# Minibinder substitutions on the helical face of a ribosomal subunit interface protein

The binder covered a helical face of the ribosomal subunit interface protein from Candidatus Yanofskybacteria, where exposed hydrophobic side chains lie beside a stretch rich in lysine and arginine. All structures and binding effects were model predictions, and experiments might show otherwise.

Target sequence, possibly a single domain: MRIDIFAKNLELTDPIKVFIENKIGGLEKLFKPNDNVSARVEISRTTKRHKSGEVFYAEANFNAGGQLLRANAEDLDVRNAITNVKDALKIEIKKFKERKKDLKRKPKK

Starting 76-residue minibinder: DEEEEEEKLLKAVVKVLGEDEVAKLLKEAPGGDKKVFYDRLFDALEKLPSTEATREALKLVVKAMDEEEEEEEEEQ

The predicted pose of the binder on its target:
């Protein structure tokens, strides 16, 4: 699947790219091979201060066949923020699948 | 094959970090916690120059992290 990655106020290193591609790209397995899925991921260093250091922000916009699913998270560790976004997207994907299934089932009169 | 994948991961990180550094990182993981161990491996690999060997090791480490996370979810 296609994943576009953007970084603001931090350097997008190869290790972080690998991490994002695996975490977010792993969501493709929840879809059929011929489903059109893609994602746009943004990571950034926030201006917020925290006693333990910097706060990182991660956001993903996951396109599931024309339906846009969005999640975001903040964490003191950018990898944790990305993982939380992946987990939130997984929940949104499950909800999306349940809504699609309900629309196909019509109540009998 | 879970054991084969773990051996592949260990060979890749040892090739890049060396046996002594990998053993040190394993000892630093309390109780042999794989999540902590993999996190330490990622940190160590992140400090190295970006080579094909380092990128391959990173891919294997992140894959192992994902597989461990999936197993926890499916236990419910």
């Amino acid at each position: 699947m296609r994943i576009d990655i953007f970084a603001k106020n931090l350097e997008l290193t190869d290790p972080i790219k690998v991490f994002i591609e695996n975490k977010i790209g792993g969501l493709e397995k929840l879809f059929k091979p011929n489903d059109n899925v893609s994602a746009r991921v943004e990571i950034s260093r926030t201006t917020k201060r925290h006693k333990s250091g910097e706060v990182f922000y991660a956001e993903a916009n996951f396109n599931a066949g024309g339906q846009l699913l969005r999640a975001n998270a903040e964490d003191l560790d950018v990898r944790n923020a990305i993982t939380n976004v992946k987990d939130a997207l997984k929940i949104e994907i499950k909800k999306f699948k349940e809504r699609k299934k309900d629309l196909k089932r019509k109540p009998k009169k | 094959d879970e054991e084969e994948e773990e051996e592949k991961l260990l060979k890749a990180v040892v090739k890049v970090l060396g046996e002594d550094e990998v053993a040190k990182l394993l000892k630093e993981a309390p109780g042999g916690d794989k999540k902590v161990f993999y996190d330490r491996l990622f940190d160590a690999l992140e400090k190295l120059p970006s080579t094909e060997a380092t990128r391959e090791a990173l891919k294997l480490v992140v894959k192992a992290m994902d597989e461990e996370e999936e197993e926890e979810e499916e236990e419910q």

Each candidate was built on the best design so far, called the baseline, and compared with it. All substitutions were in the binder, and the contact partners named are target residues.

## The Arg79 contact and the hydrophobic patch

The first candidate changed aspartate 43 to tyrosine and glutamate 69 to tyrosine. Asp43 had formed a salt bridge with target Arg79, while Glu69 bridged Lys23 and Lys86 near the like-charged Asp87. The candidate was predicted to bind worse. It had no reliable pose, possibly because neutral rings could not replace those charge pairs.

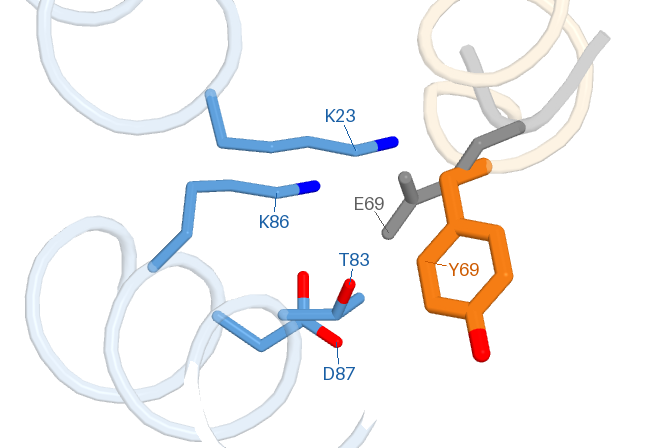
Glutamate 69 to tyrosine near target Lys23, Thr83, Lys86 and Asp87, with the old side chain gray, the new one orange and target residues blue. In every panel, a dashed line is a polar contact in that particular model; the text goes by what most predictions agree on, which may be fewer bonds.

Changing aspartate 43 to glutamate lengthened the side chain paired with target Arg79. This was predicted to be neutral, and the baseline stayed. Glu43 kept the salt bridge, suggesting that either acid could reach the arginine.

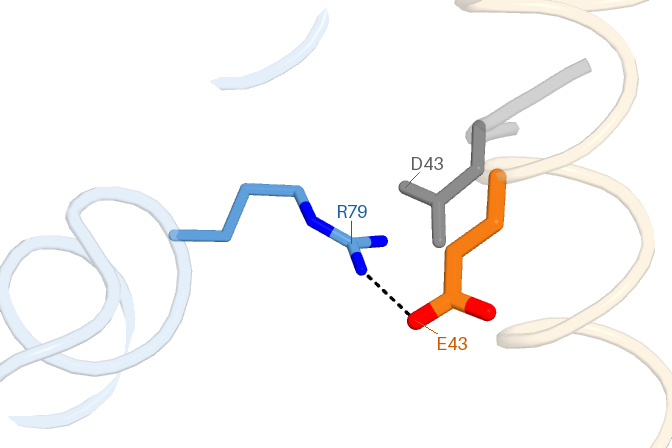
Aspartate 43 to glutamate beside target Arg79.

Next came leucine 58 to isoleucine with valine 62 to asparagine. Leu58 had rested on target Pro15, and Val62 against Phe19 and Asn22. The modelled interaction got weaker, and the binder's placement was uncertain. A polar amide may have suited Phe19 poorly, or isoleucine's branching may have altered the fit.

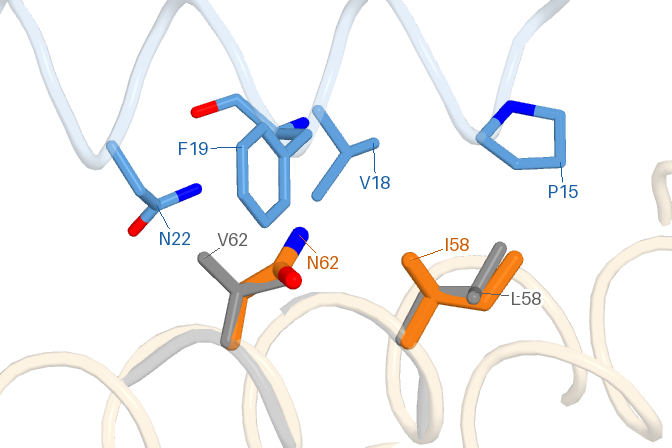
Valine 62 to asparagine and leucine 58 to isoleucine, overlaid on the baseline pose, with target Pro15, Val18, Phe19 and Asn22.

Another candidate combined arginine 55 to tyrosine, at a position grazing target Asp14 and Val18, with leucine 58 to tyrosine, over Pro15. The pair was predicted to be deleterious. No dependable pose emerged, so crowding by the rings was only a possible explanation.

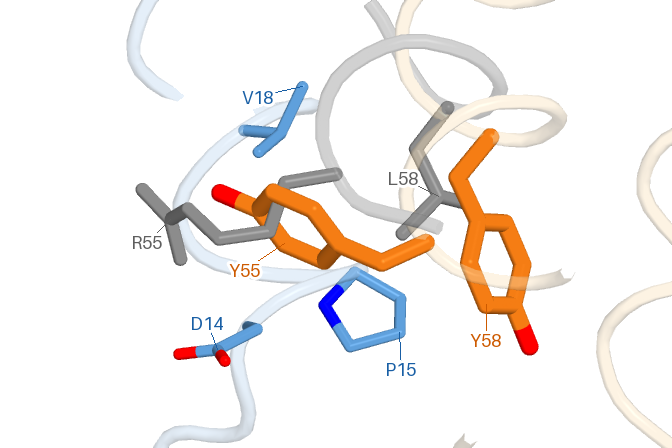
Arginine 55 to tyrosine and leucine 58 to tyrosine near target Asp14, Pro15 and Val18.

Phenylalanine 42 to leucine was paired with glutamate 69 to arginine. Phe42 had lain against target Pro15, Phe19 and Arg79, and Glu69 had bridged Lys23 and Lys86. Predicted binding worsened, without a clear pose. Leucine may have covered less of the patch, and arginine may have repelled the lysines.

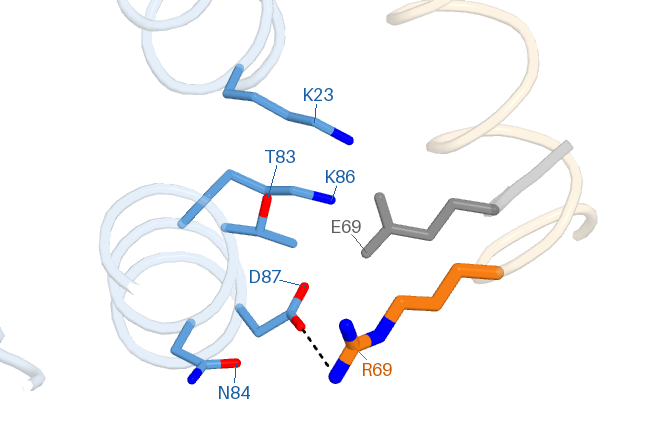
Glutamate 69 to arginine among target Lys23, Thr83, Asn84, Lys86 and Asp87.

## Around Lys23 and Asp14

Methionine 65 to glutamate replaced a residue that only brushed target Phe19, Lys23 and Arg79. The modelled interaction got stronger, and this candidate became the baseline. Glu65 formed a salt bridge with Lys23, which probably contributed more than the loose methionine contacts had.

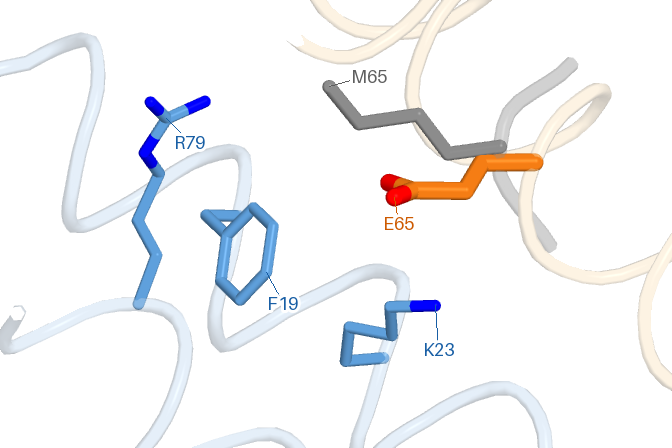
Methionine 65 to glutamate near target Phe19, Lys23 and Arg79.

Serine 50 to glutamate was then tested with glutamate 69 to aspartate. Ser50, in a loop, had hydrogen-bonded to target Asp14, while Glu69 held its lysine bridges. This candidate was predicted to bind worse. Glu50 put negative charge beside Asp14, and Asp69 only just reached Lys86. Either repulsion or insufficient length could have been responsible.

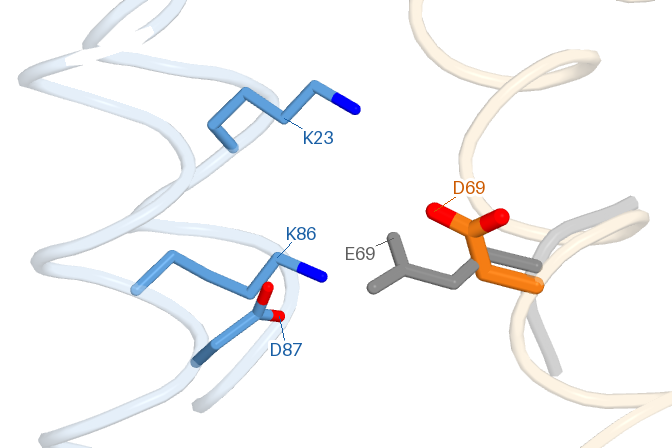
Glutamate 69 to aspartate with target Lys23, Lys86 and Asp87.

The next substitutions were glutamate 46 to alanine, against target Pro15, and aspartate 66 to asparagine, at a position then bridging Lys23 and Lys86. Together they were predicted to be beneficial, and both were retained. Ala46 still touched Pro15, while Asn66 hydrogen-bonded to Lys23 and the backbone of Asn22. An amide can donate hydrogen bonds, unlike a carboxylate, and alanine may have suited the nonpolar proline, but their contributions were not separated.

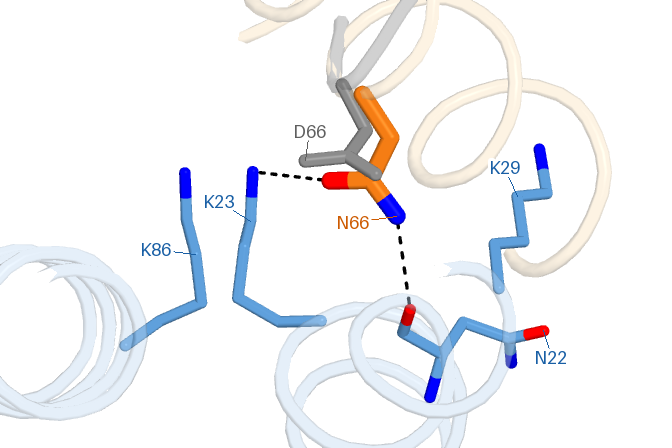
Aspartate 66 to asparagine near target Asn22, Lys23, Lys29 and Lys86.

## Across the contact face

One candidate combined serine 50 to asparagine, lysine 63 to threonine, glutamate 65 to methionine and glutamate 69 to leucine. Ser50 had bonded to target Asp14, Lys63 had skimmed Asn22, and both glutamates had paired with Lys23, Glu69 also with Lys86. The modelled interaction got much weaker. No trustworthy pose remained, plausibly because Lys23 lost its acidic partners.

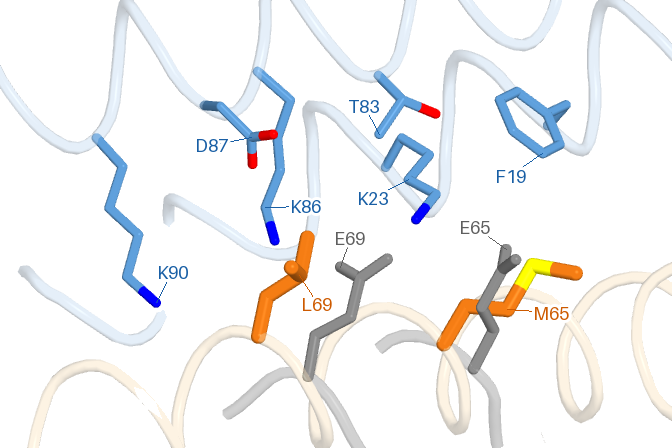
Glutamate 69 to leucine and glutamate 65 to methionine near target Phe19, Lys23, Thr83, Lys86, Asp87 and Lys90.

Phenylalanine 42 to leucine recurred alongside serine 50 to tyrosine, glutamate 65 to tyrosine and glutamate 70 to serine. The original residues had contacted the target's hydrophobic patch, Asp14, Lys23 and Lys29, respectively. The set was predicted to be strongly deleterious. The pose was unresolved, and reduced packing and lost charge pairs may both have mattered.

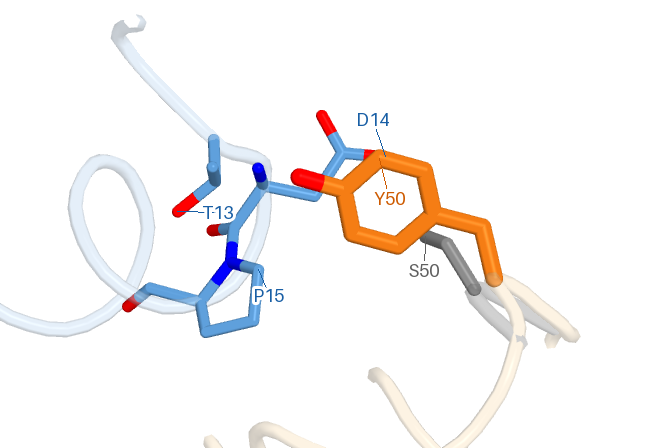
Serine 50 to tyrosine, overlaid on the baseline pose, with target Thr13, Asp14 and Pro15.

A further candidate carried aspartate 43 to glycine, leucine 58 to phenylalanine, valine 62 to lysine and glutamate 73 to aspartate. Asp43 and Glu73 had bridged target Arg79 and Lys90, respectively. Leu58 had covered Pro15 and Val18, and Val62 had met Phe19, Asn22 and Lys23. It was predicted to bind far worse and could not be placed reliably. Possible costs included a helix-destabilizing glycine and a positive charge next to Lys23.

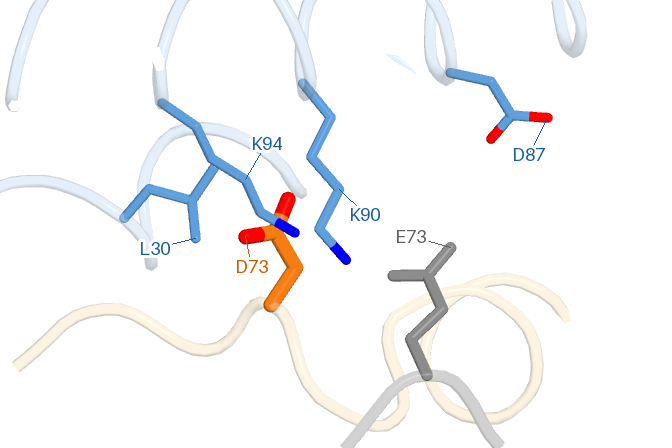
Glutamate 73 to aspartate, overlaid on the baseline pose, with target Leu30, Asp87, Lys90 and Lys94.

Aspartate 43 to leucine, leucine 58 to tyrosine, glutamate 69 to tryptophan and glutamate 70 to glycine followed. The acids had engaged target Arg79, Lys23, Lys86 and Lys29, and Leu58 had covered Pro15 and Val18. Predicted binding fell sharply, with no credible pose. Larger hydrophobic groups apparently could not compensate for the missing salt bridges.

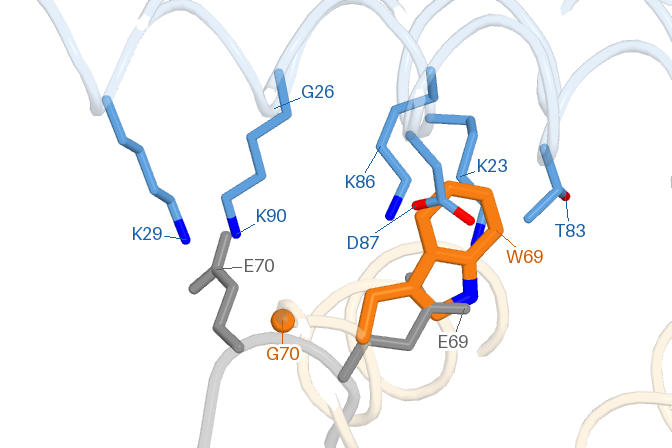
Glutamate 69 to tryptophan and glutamate 70 to glycine, overlaid on the baseline pose, with target Lys23, Gly26, Lys29, Thr83, Lys86, Asp87 and Lys90.

## The rim of the interface

Lysine 59 to arginine altered a residue in slight contact with target Val18 and Asn22. The modelled interaction was essentially unchanged, so the baseline stood. Arginine kept the same charge and the same marginal contacts.

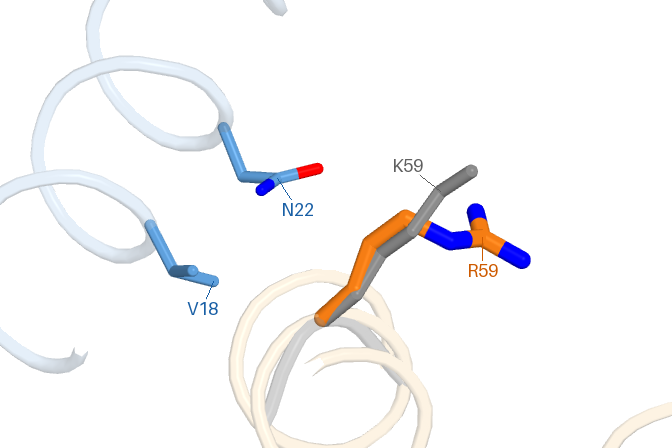
Lysine 59 to arginine beside target Val18 and Asn22.

Lysine 59 to arginine was then combined with glutamate 67 to alanine, glutamate 70 to aspartate and glutamate 74 to alanine. Glu70 had bridged target Lys29, whereas Glu67 and Glu74 had no lasting contacts. This candidate was predicted to bind better and became the baseline. Asp70 paired with Lys90, the alanines stayed clear of the target, and binder Glu73 no longer sat near target Asp87. Since Arg59 alone had been neutral, the gain may have come from rearranged charge pairs or from alanines steadying a very acidic helix.

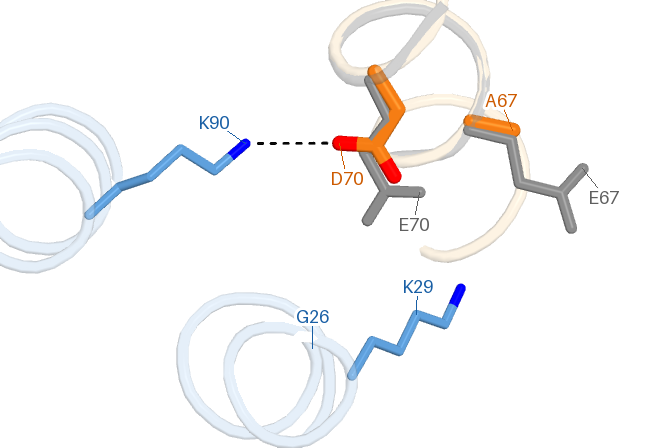
Glutamate 70 to aspartate and glutamate 67 to alanine, with target Gly26, Lys29 and Lys90.

Arginine 55 to histidine accompanied glutamate 73 to tyrosine. By then, Arg55 bridged target Asp14 and lay against Val18, and Glu73 bridged Lys90 and Lys94. The combination was predicted to be deleterious. His55 and Tyr73 still touched Asp14 and Lys90, respectively, but without salt bridges, and binder Ser50 lost its packing against Asp14. Contact alone seemed a poor replacement for complementary charge.

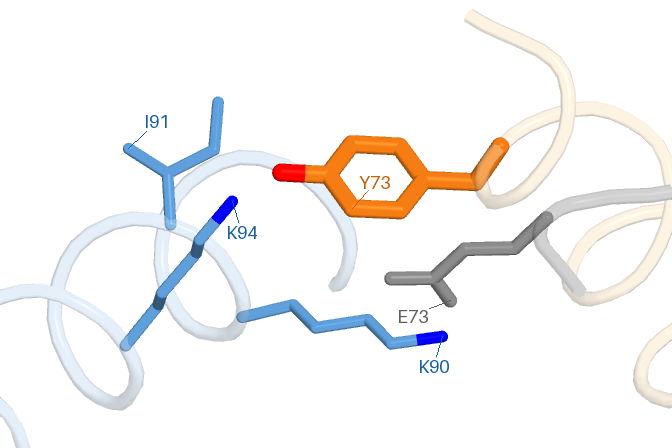
Glutamate 73 to tyrosine near target Lys90, Ile91 and Lys94.

Aspartate 39 to serine was tested with glutamate 72 to isoleucine. Asp39 had bridged target Arg79, and Glu72 had no stable partner. The modelled interaction got stronger, and both were carried forward. Ser39 only grazed Arg79 and Ile72 made no steady contact, so the contacts did not explain the gain.

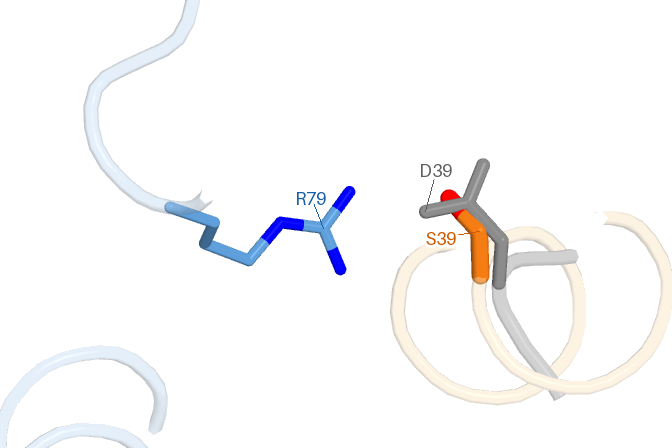
Aspartate 39 to serine beside target Arg79.

Lysine 35 to leucine, at a position without steady target contact, was paired with lysine 63 to leucine, at the edge of target Asn22. Predicted binding improved, and both were kept. Leu63 settled against Asn22, while Leu35 stayed off the interface. Closer packing or less positive charge near a basic surface could have helped.

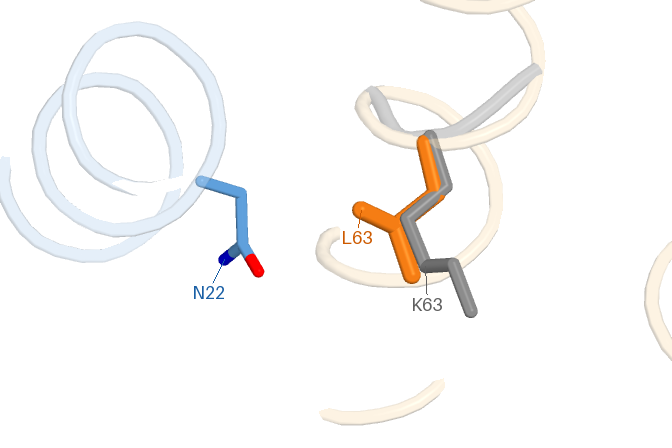
Lysine 63 to leucine beside target Asn22.

## The resulting interface

That candidate was the best overall. It was predicted to bind far better than the starting design, with a confidently modelled interface.

Final sequence: DEEEEEEKLLKAVVKVLGEDEVAKLLKEAPGGDKLVFYSRLFDALAKLPSTEATREALRLVVLAENAEEDEIEAEQ

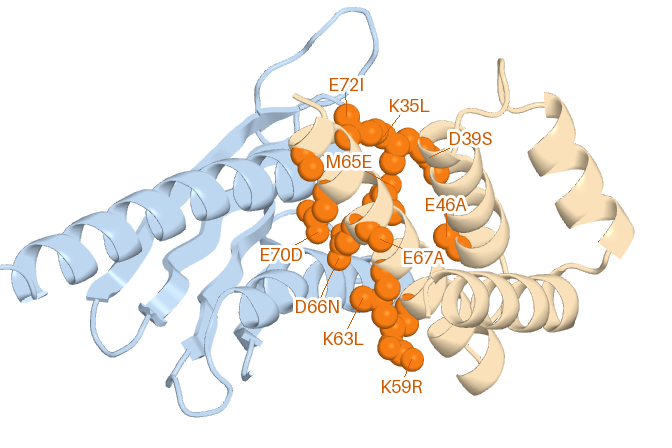
The final complex, with the target pale blue, the binder pale orange and side chains that differ from the start as orange spheres.

The predictions favored nonpolar cover for target Pro15, Val18 and Phe19, supplied by binder Phe42, Ala46, Leu58 and Val62, with Leu63 against neighboring Asn22. Target Asp14 was met by a small hydrogen-bond donor, Ser50, and a positive partner, Arg55. Binder Asn66 linked the Asn22 backbone and Lys23.

The target's basic residues favored acids of suitable reach: aspartate or glutamate at binder position 43 for Arg79, Glu65 and Glu69 for Lys23, Glu69 also for Lys86, Asp70 for Lys29 and Lys90, and Glu73 for Lys90 and Lys94. Not every acid was needed, as candidates lacking those at positions 39, 46, 66, 67, 72 and 74 were predicted to bind better.

The predictions argued against replacing Glu69, shrinking Phe42, putting aromatic rings at 58 or polar groups at 62, and placing like charges across the interface. These cautions came from combined substitutions, so each individual penalty remained uncertain.